Side-chain swaps in a nanobody against an Arm DNA-binding domain

The target is an Arm DNA-binding domain-containing protein from Cytophagales, possibly just one domain of it: MASIDVLLYTSKVLKNGEHPIMVRLIKDRKPKYISVGMSCSKAMWDDKKNLPAKKHPLATEMIIKIERTKTDARRLLMQLEDEKASFTAEEFTKKLKNQVNV

The starting binder is a 116-residue nanobody: EVKLVESGGGLVQPGGSLRLSCAASGSSKYLRVLGWYRQTPGKQRDLVADIILENYIRYGDSVKGRFTISRDNTKNTVYLQMNSLKPEDTAVYYCYGDSPYIYIYWGQGTQVTVSS

The two are predicted to dock like this:
Amino acid sequence: MASIDVLLYTSKVLKNGEHPIMVRLIKDRKPKYISVGMSCSKAMWDDKKNLPAKKHPLATEMIIKIERTKTDARRLLMQLEDEKASFTAEEFTKKLKNQVNV
Amino acid sequence: EVKLVESGGGLVQPGGSLRLSCAASGSSKYLRVLGWYRQTPGKQRDLVADIILENYIRYGDSVKGRFTISRDNTKNTVYLQMNSLKPEDTAVYYCYGDSPYIYIYWGQGTQVTVSS
């Protein structure tokens, strides 16, 4: 079974000085990263919970995007495993975005 | 650990209604995502409906307009009101929940059968 978690991706610094919020999928011991489409400063990120701080003005929106990204990834993974398909991280991410946007 | 227990399944005639319930037990932790999937033999589980937090709801295309999901956070319970049931709705319905950690919880499933 693949594992899915969330992190603030501090290795990347966006134009506004913030970091992207990522969902990380680990399959076959290889991580794949999926942006939830939002960013957060390190100061407003709760490292213990791996979530935005409660006081963040967009905390609820961030939680919704995090949980939607996680559940969409899990749904797609179940579909691909039932079809016994091989896939790359890029193929997975493209399918996930098309599934949500379509 | 969280345990999900479904109830409310059964046999119903086309056009009828059923209400499914799923209670989370074993922990009083709030589950940020609760929902329903269904599975027919030989097919994968497919989304019926889910709810994130209080009011961010999604329905599968085939049930939109006929099914209604709701939750009672004081009981850690999610409900699925199923109206205008069709034979195509015959399936095992699974409750699922997403913990604040990395783990998904699945119920054991409840059978819904729609036939005359």

Both chains are numbered sequentially, without antibody numbering. Every structure and binding outcome here comes from a prediction model, not from measurement.

The nanobody lies along a target helix rich in charged residues. In CDR2, I52, L53 and Y56 cover the patch around target I63 and I64. Binder R32, D50, R58 and D98 form salt bridges with target E67, R68, D72 and K70/R74, respectively. Farther along, framework Y37 and W106 rest on target M78. Each variant is compared with the parent, the best design so far.

I52E/L53F is predicted to destabilize the complex severely, and the model cannot place it with confidence. In the parent, binder I52 lies against target I64, E67 and R68, and L53 against target I63. A glutamate near target E67 may be repelled, though the bulkier phenylalanine could also contribute.

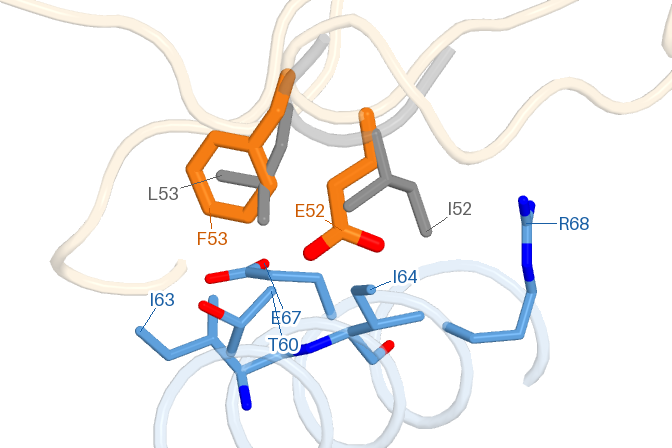
I52E/L53F overlaid on the parent's pose near target I63, I64, E67 and R68, with old side chains gray, new ones orange and target residues blue. Throughout, dashed lines are the polar contacts of just the one model drawn; the discussion ignores those that don't recur across predictions.

With D50Y/L53R/Y96I, computed binding drops sharply and no reliable pose emerges. Tyrosine cannot replace binder D50's salt bridge to target R68, and arginine brings charge to a nonpolar contact. Binder Y96 only grazes target T71 in the parent.

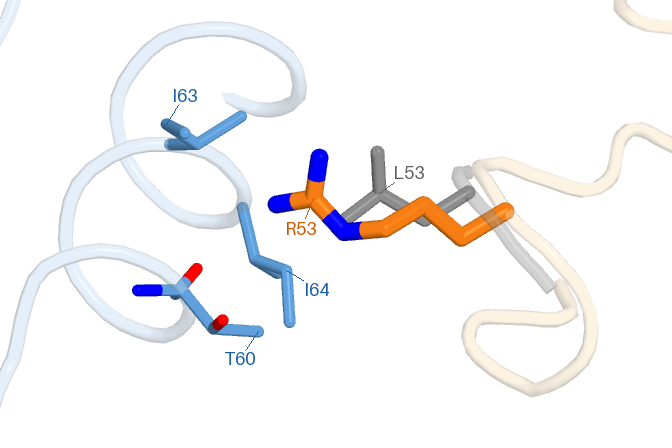
L53R overlaid on the parent's pose, with target T60, I63 and I64.

I52N/D98T is less likely to bind, by the model, and its placement is uncertain. It makes the binder's contact with target I64 polar and removes the acid that pairs with target K70 and R74. Either could be responsible.

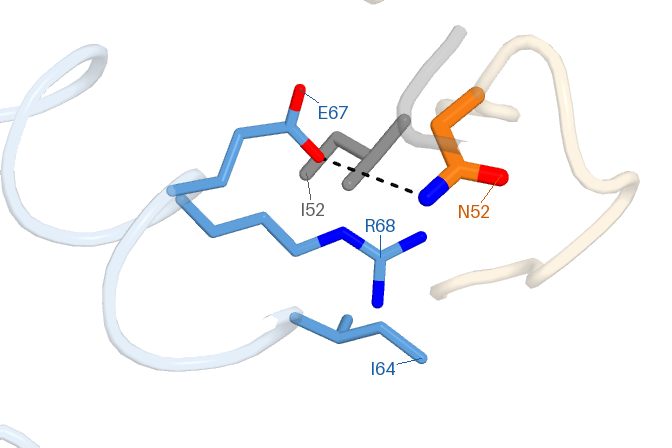
I52N with target I64, E67 and R68.

Y103F leaves predicted affinity about level, and the parent stays. Neither ring at this CDR3 position holds a steady contact with the target, so the hydroxyl seems dispensable.

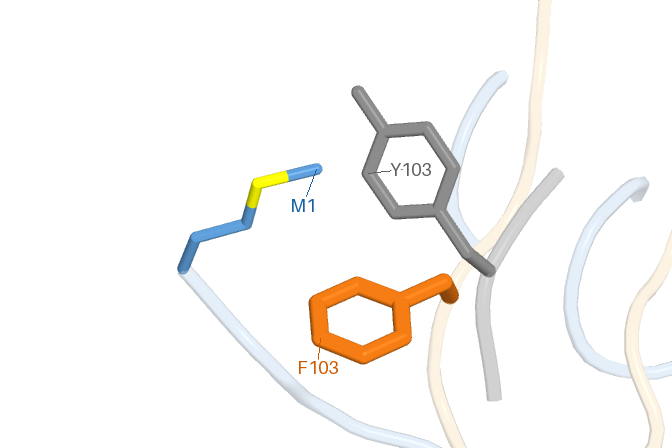
Y103F with target M1.

R58K is predicted to stabilize the complex and becomes the parent. Like arginine, the lysine bridges to target D72 and lies against target R68, close to the positive charges of R68 and R75. Framework Y37 gains contact with target R75, while binder D46 loses its salt bridge there. The smaller charged group may fit more easily among the arginines, but the contacts do not settle the reason.

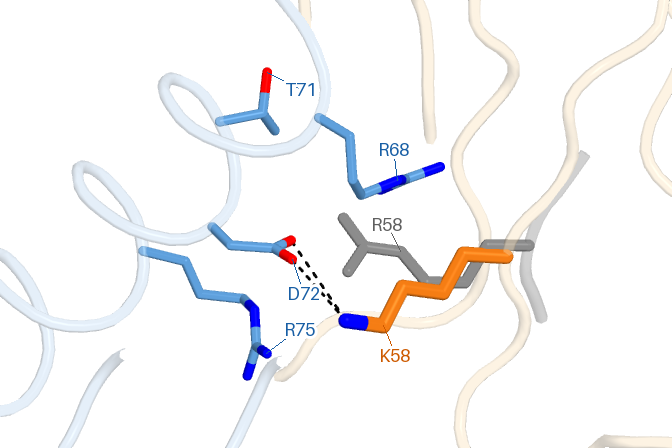
R58K with target R68, T71, D72 and R75.

For I52R/Y56F/S99D, predicted affinity decreases steeply, with no dependable pose. A long cation replaces the isoleucine beside target R68, which may be unfavorable. The swaps also alter binder Y56, on target I64, and S99, which has a backbone hydrogen bond with target K70.

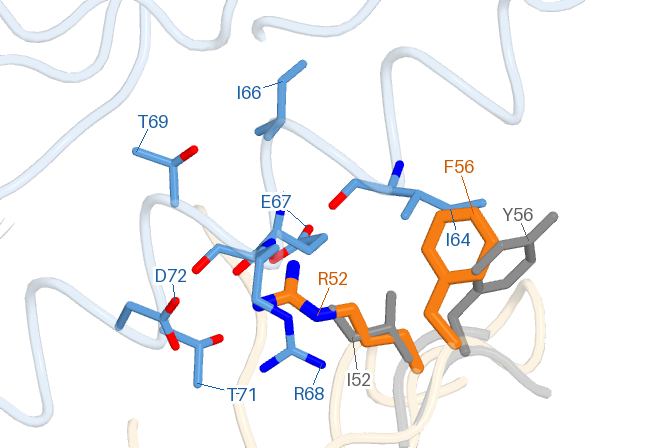
I52R/Y56F overlaid on the parent's pose, with target I64, E67, R68 and their neighbors.

I52E/Y56F/I57W is far less likely to bind, by the model, which finds no clear placement. Binder 52 again carries a charge, and tryptophan adds bulk where I57 only brushes target R68. Their separate effects are unknown.

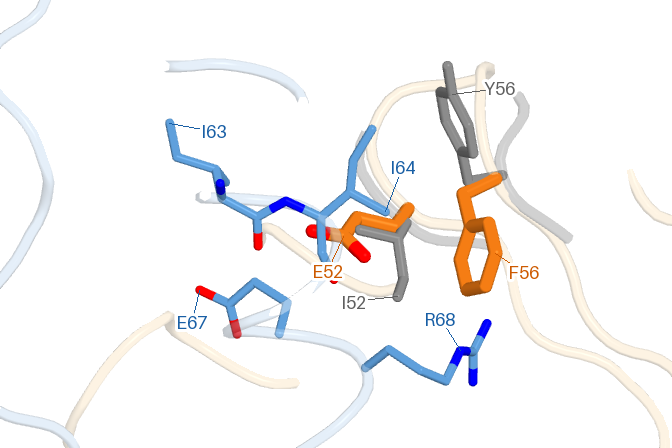
I52E/Y56F overlaid on the parent's pose, with target I63, I64, E67 and R68.

Computed binding is essentially unchanged by Y56Q, which is not carried forward. Glutamine keeps the contact with target I64, so an aromatic ring appears unnecessary here. Elsewhere, binder Y37 gains a hydrogen bond to target R75, and binder R32 sits near the like charge of target K70.

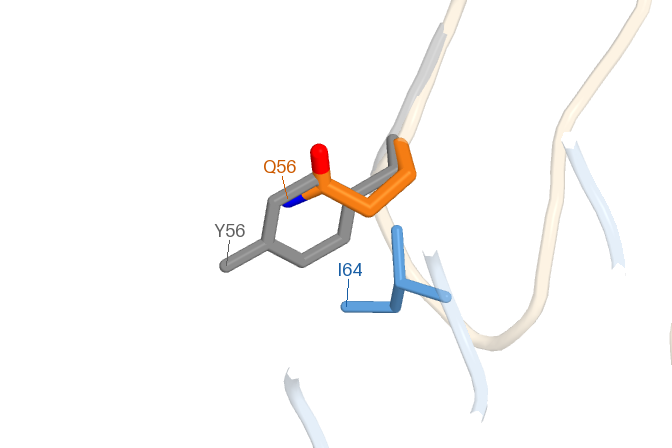
Y56Q with target I64.

D50L/Y56E is predicted to destabilize the complex greatly, leaving the pose unresolved. Leucine removes the binder's salt bridge to target R68, while glutamate puts a charge against target I64. Both are plausible costs.

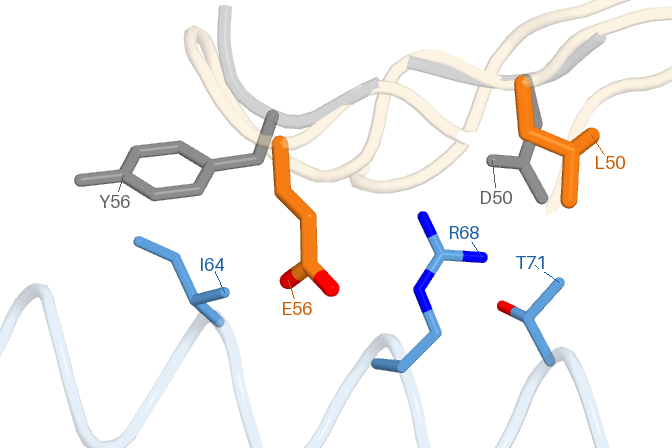
D50L/Y56E overlaid on the parent's pose, with target I64, R68 and T71.

Y96R/S99A sends computed binding far down and yields no trustworthy pose. Binder Y96 only skims target T71 and R74, but an arginine there could be repelled by target R74 and R75. Alanine could in principle keep the backbone hydrogen bond at binder 99.

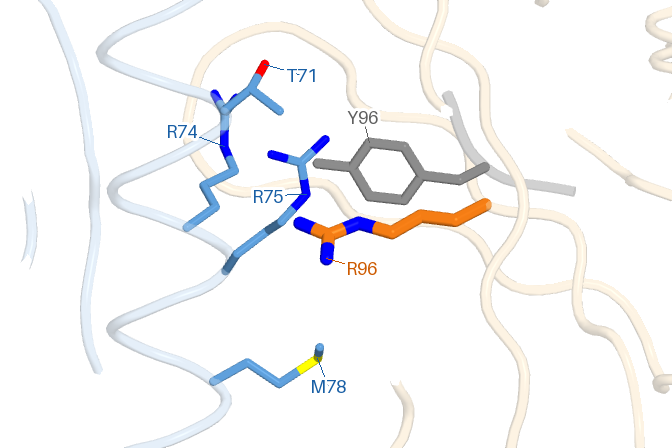
Y96R with target T71, R74, R75 and M78.

Predicted affinity also decreases greatly with K58Q/S99D, whose position on the target is uncertain. Glutamine gives up the salt bridge to target D72 that both arginine and lysine make. The aspartate at binder 99 may share the blame.

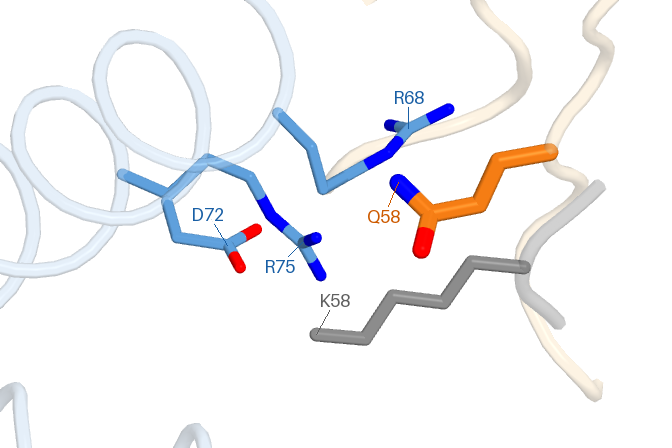
K58Q with target R68, D72 and R75.

With Y56H/I102N, computed binding goes up, and this variant becomes the parent. Histidine keeps the contact with target I64. Binder I102 has only a glancing contact with target R74, whereas asparagine lies against target D5 and hydrogen bonds to target K70. A polar group plausibly suits these charged neighbors, though neither swap is tested alone. Binder D46 regains its bridge to target R75 as Y37 loses contact with it.

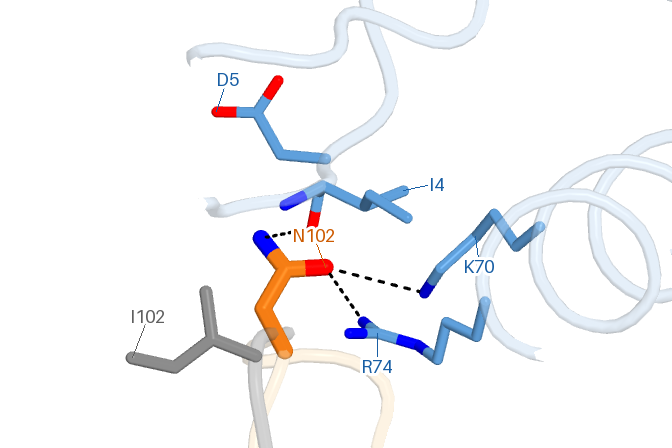
I102N with target I4, D5, K70 and R74.

I57T/D98E/Y103N increases predicted affinity and is carried forward. Like the aspartate, binder E98 bridges to target R74 and sits near target E67, but it also contacts and hydrogen bonds to target T71. That extra reach is a likely explanation, although it is not isolated. Binder T57 still only brushes target R68, and N103 has no steady partner. In the framework, Y37 replaces D46 at target R75, and Q44 gains a hydrogen bond to the backbone of target Q79.

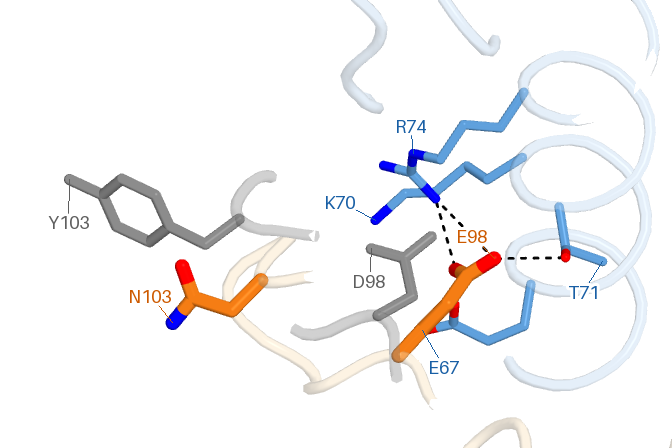
D98E/Y103N with target E67, K70, T71 and R74.

By the model, D50S/I52L is much less likely to bind, and it has no settled pose. In this parent, binder D50 bridges to both target R68 and R75, which serine cannot do. Leucine keeps binder 52 hydrophobic but changes its shape, at a cost that cannot be separated from the lost charge.

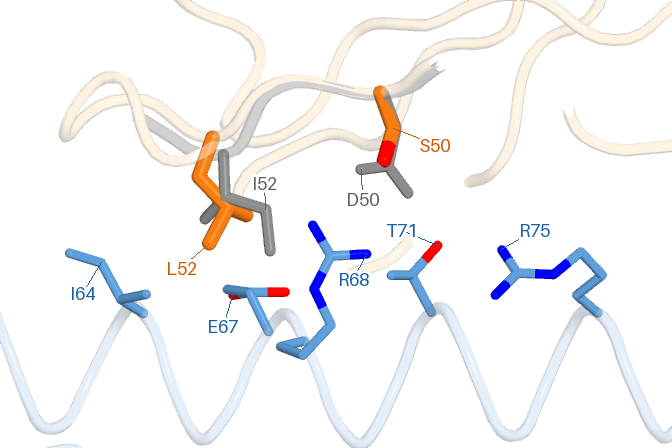
D50S/I52L overlaid on the parent's pose, with target I64, E67, R68, T71 and R75.

Computed binding goes down with L53T/Y96W/E98Y. Binder L53 covers target I63 and I64, whereas threonine hardly reaches I64. Binder W96 settles on target T71, and Y98 on target K70, T71 and R74, but the glutamate's salt bridge and hydrogen bond disappear. So do binder V33's contact with target E67 and Q44's bond to target Q79. The added aromatic packing apparently does not cover these losses.

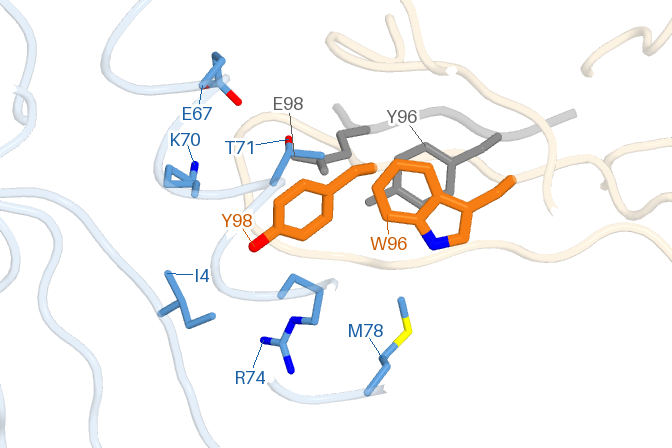
Y96W/E98Y with target E67, K70, T71, R74 and M78.

L53R/E54A is predicted to destabilize the complex strongly. Binder R53 contacts target T60 and I64, leaving target I63. Binder H56 gains a backbone hydrogen bond with target R68, but framework Y37 and Q44 lose their hydrogen bonds to the target. Binder 54 has no steady contact before or after, so arginine on the hydrophobic patch is the likelier cause, though the lost acid could act indirectly.

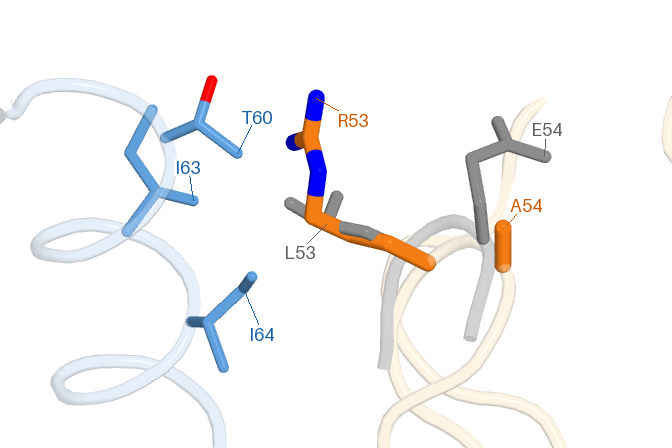
L53R/E54A with target T60, I63 and I64.

I52T/Y96N brings a large decrease in predicted affinity, and the model cannot position it reliably. Threonine keeps isoleucine's branching but offers less nonpolar surface to target I64, E67 and R68. Asparagine removes a binder ring that makes little contact with the target but might support the nanobody's own structure.

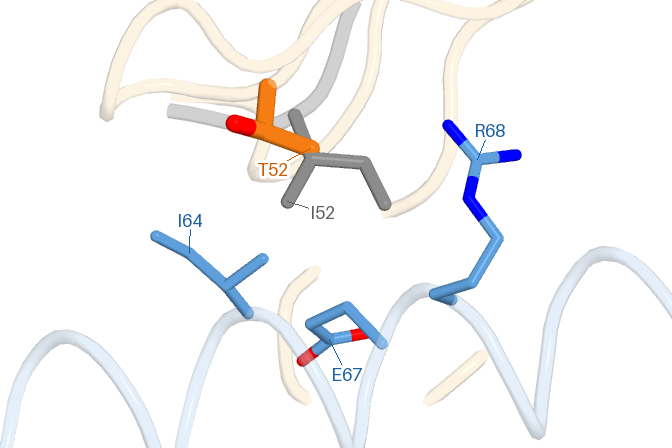
I52T overlaid on the parent's pose, with target I64, E67 and R68.

The best design overall carries Y56H/I57T/R58K/D98E/I102N/Y103N. Its predicted affinity is far above that of the start, and its modelled interface is moderately confident: EVKLVESGGGLVQPGGSLRLSCAASGSSKYLRVLGWYRQTPGKQRDLVADIILENHTKYGDSVKGRFTISRDNTKNTVYLQMNSLKPEDTAVYYCYGESPYNNIYWGQGTQVTVSS

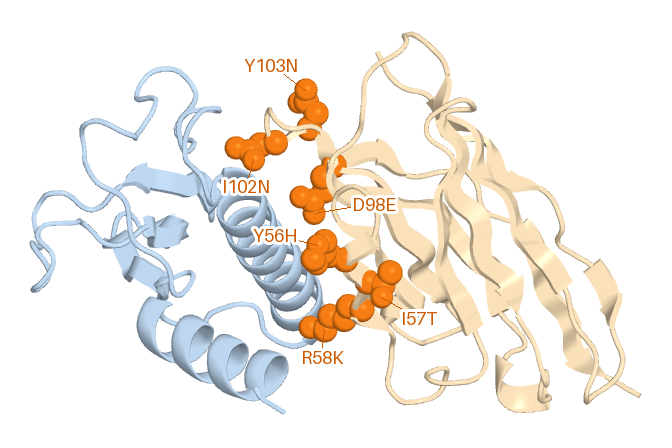
The final complex, with the target pale blue, the binder pale orange and the changed side chains as orange spheres.

The predictions favor a binder that covers target I63 and I64 with aliphatic side chains, here I52 and L53, and matches the charges along the helix. That means an acid at binder 50 for target R68 and R75, lysine at 58 for target D72, and glutamate at 98 for target R74 and T71. They also favor a design with a small polar residue at binder 102, beside target K70. Binder R32 pairs with target E67, while framework Y37, Q44, L47 and W106 hold the stretch from target R75 to D82. Binder 56 accepts tyrosine, glutamine or histidine, and 103 appears permissive.

The changes to avoid are charged or polar residues at binder 52 and 53, loss of charge at 50, 58 or 98, and replacement of Y96 or S99. Every variant with such a change lowers computed binding, but each carries more than one swap, so the evidence against any single one is indirect.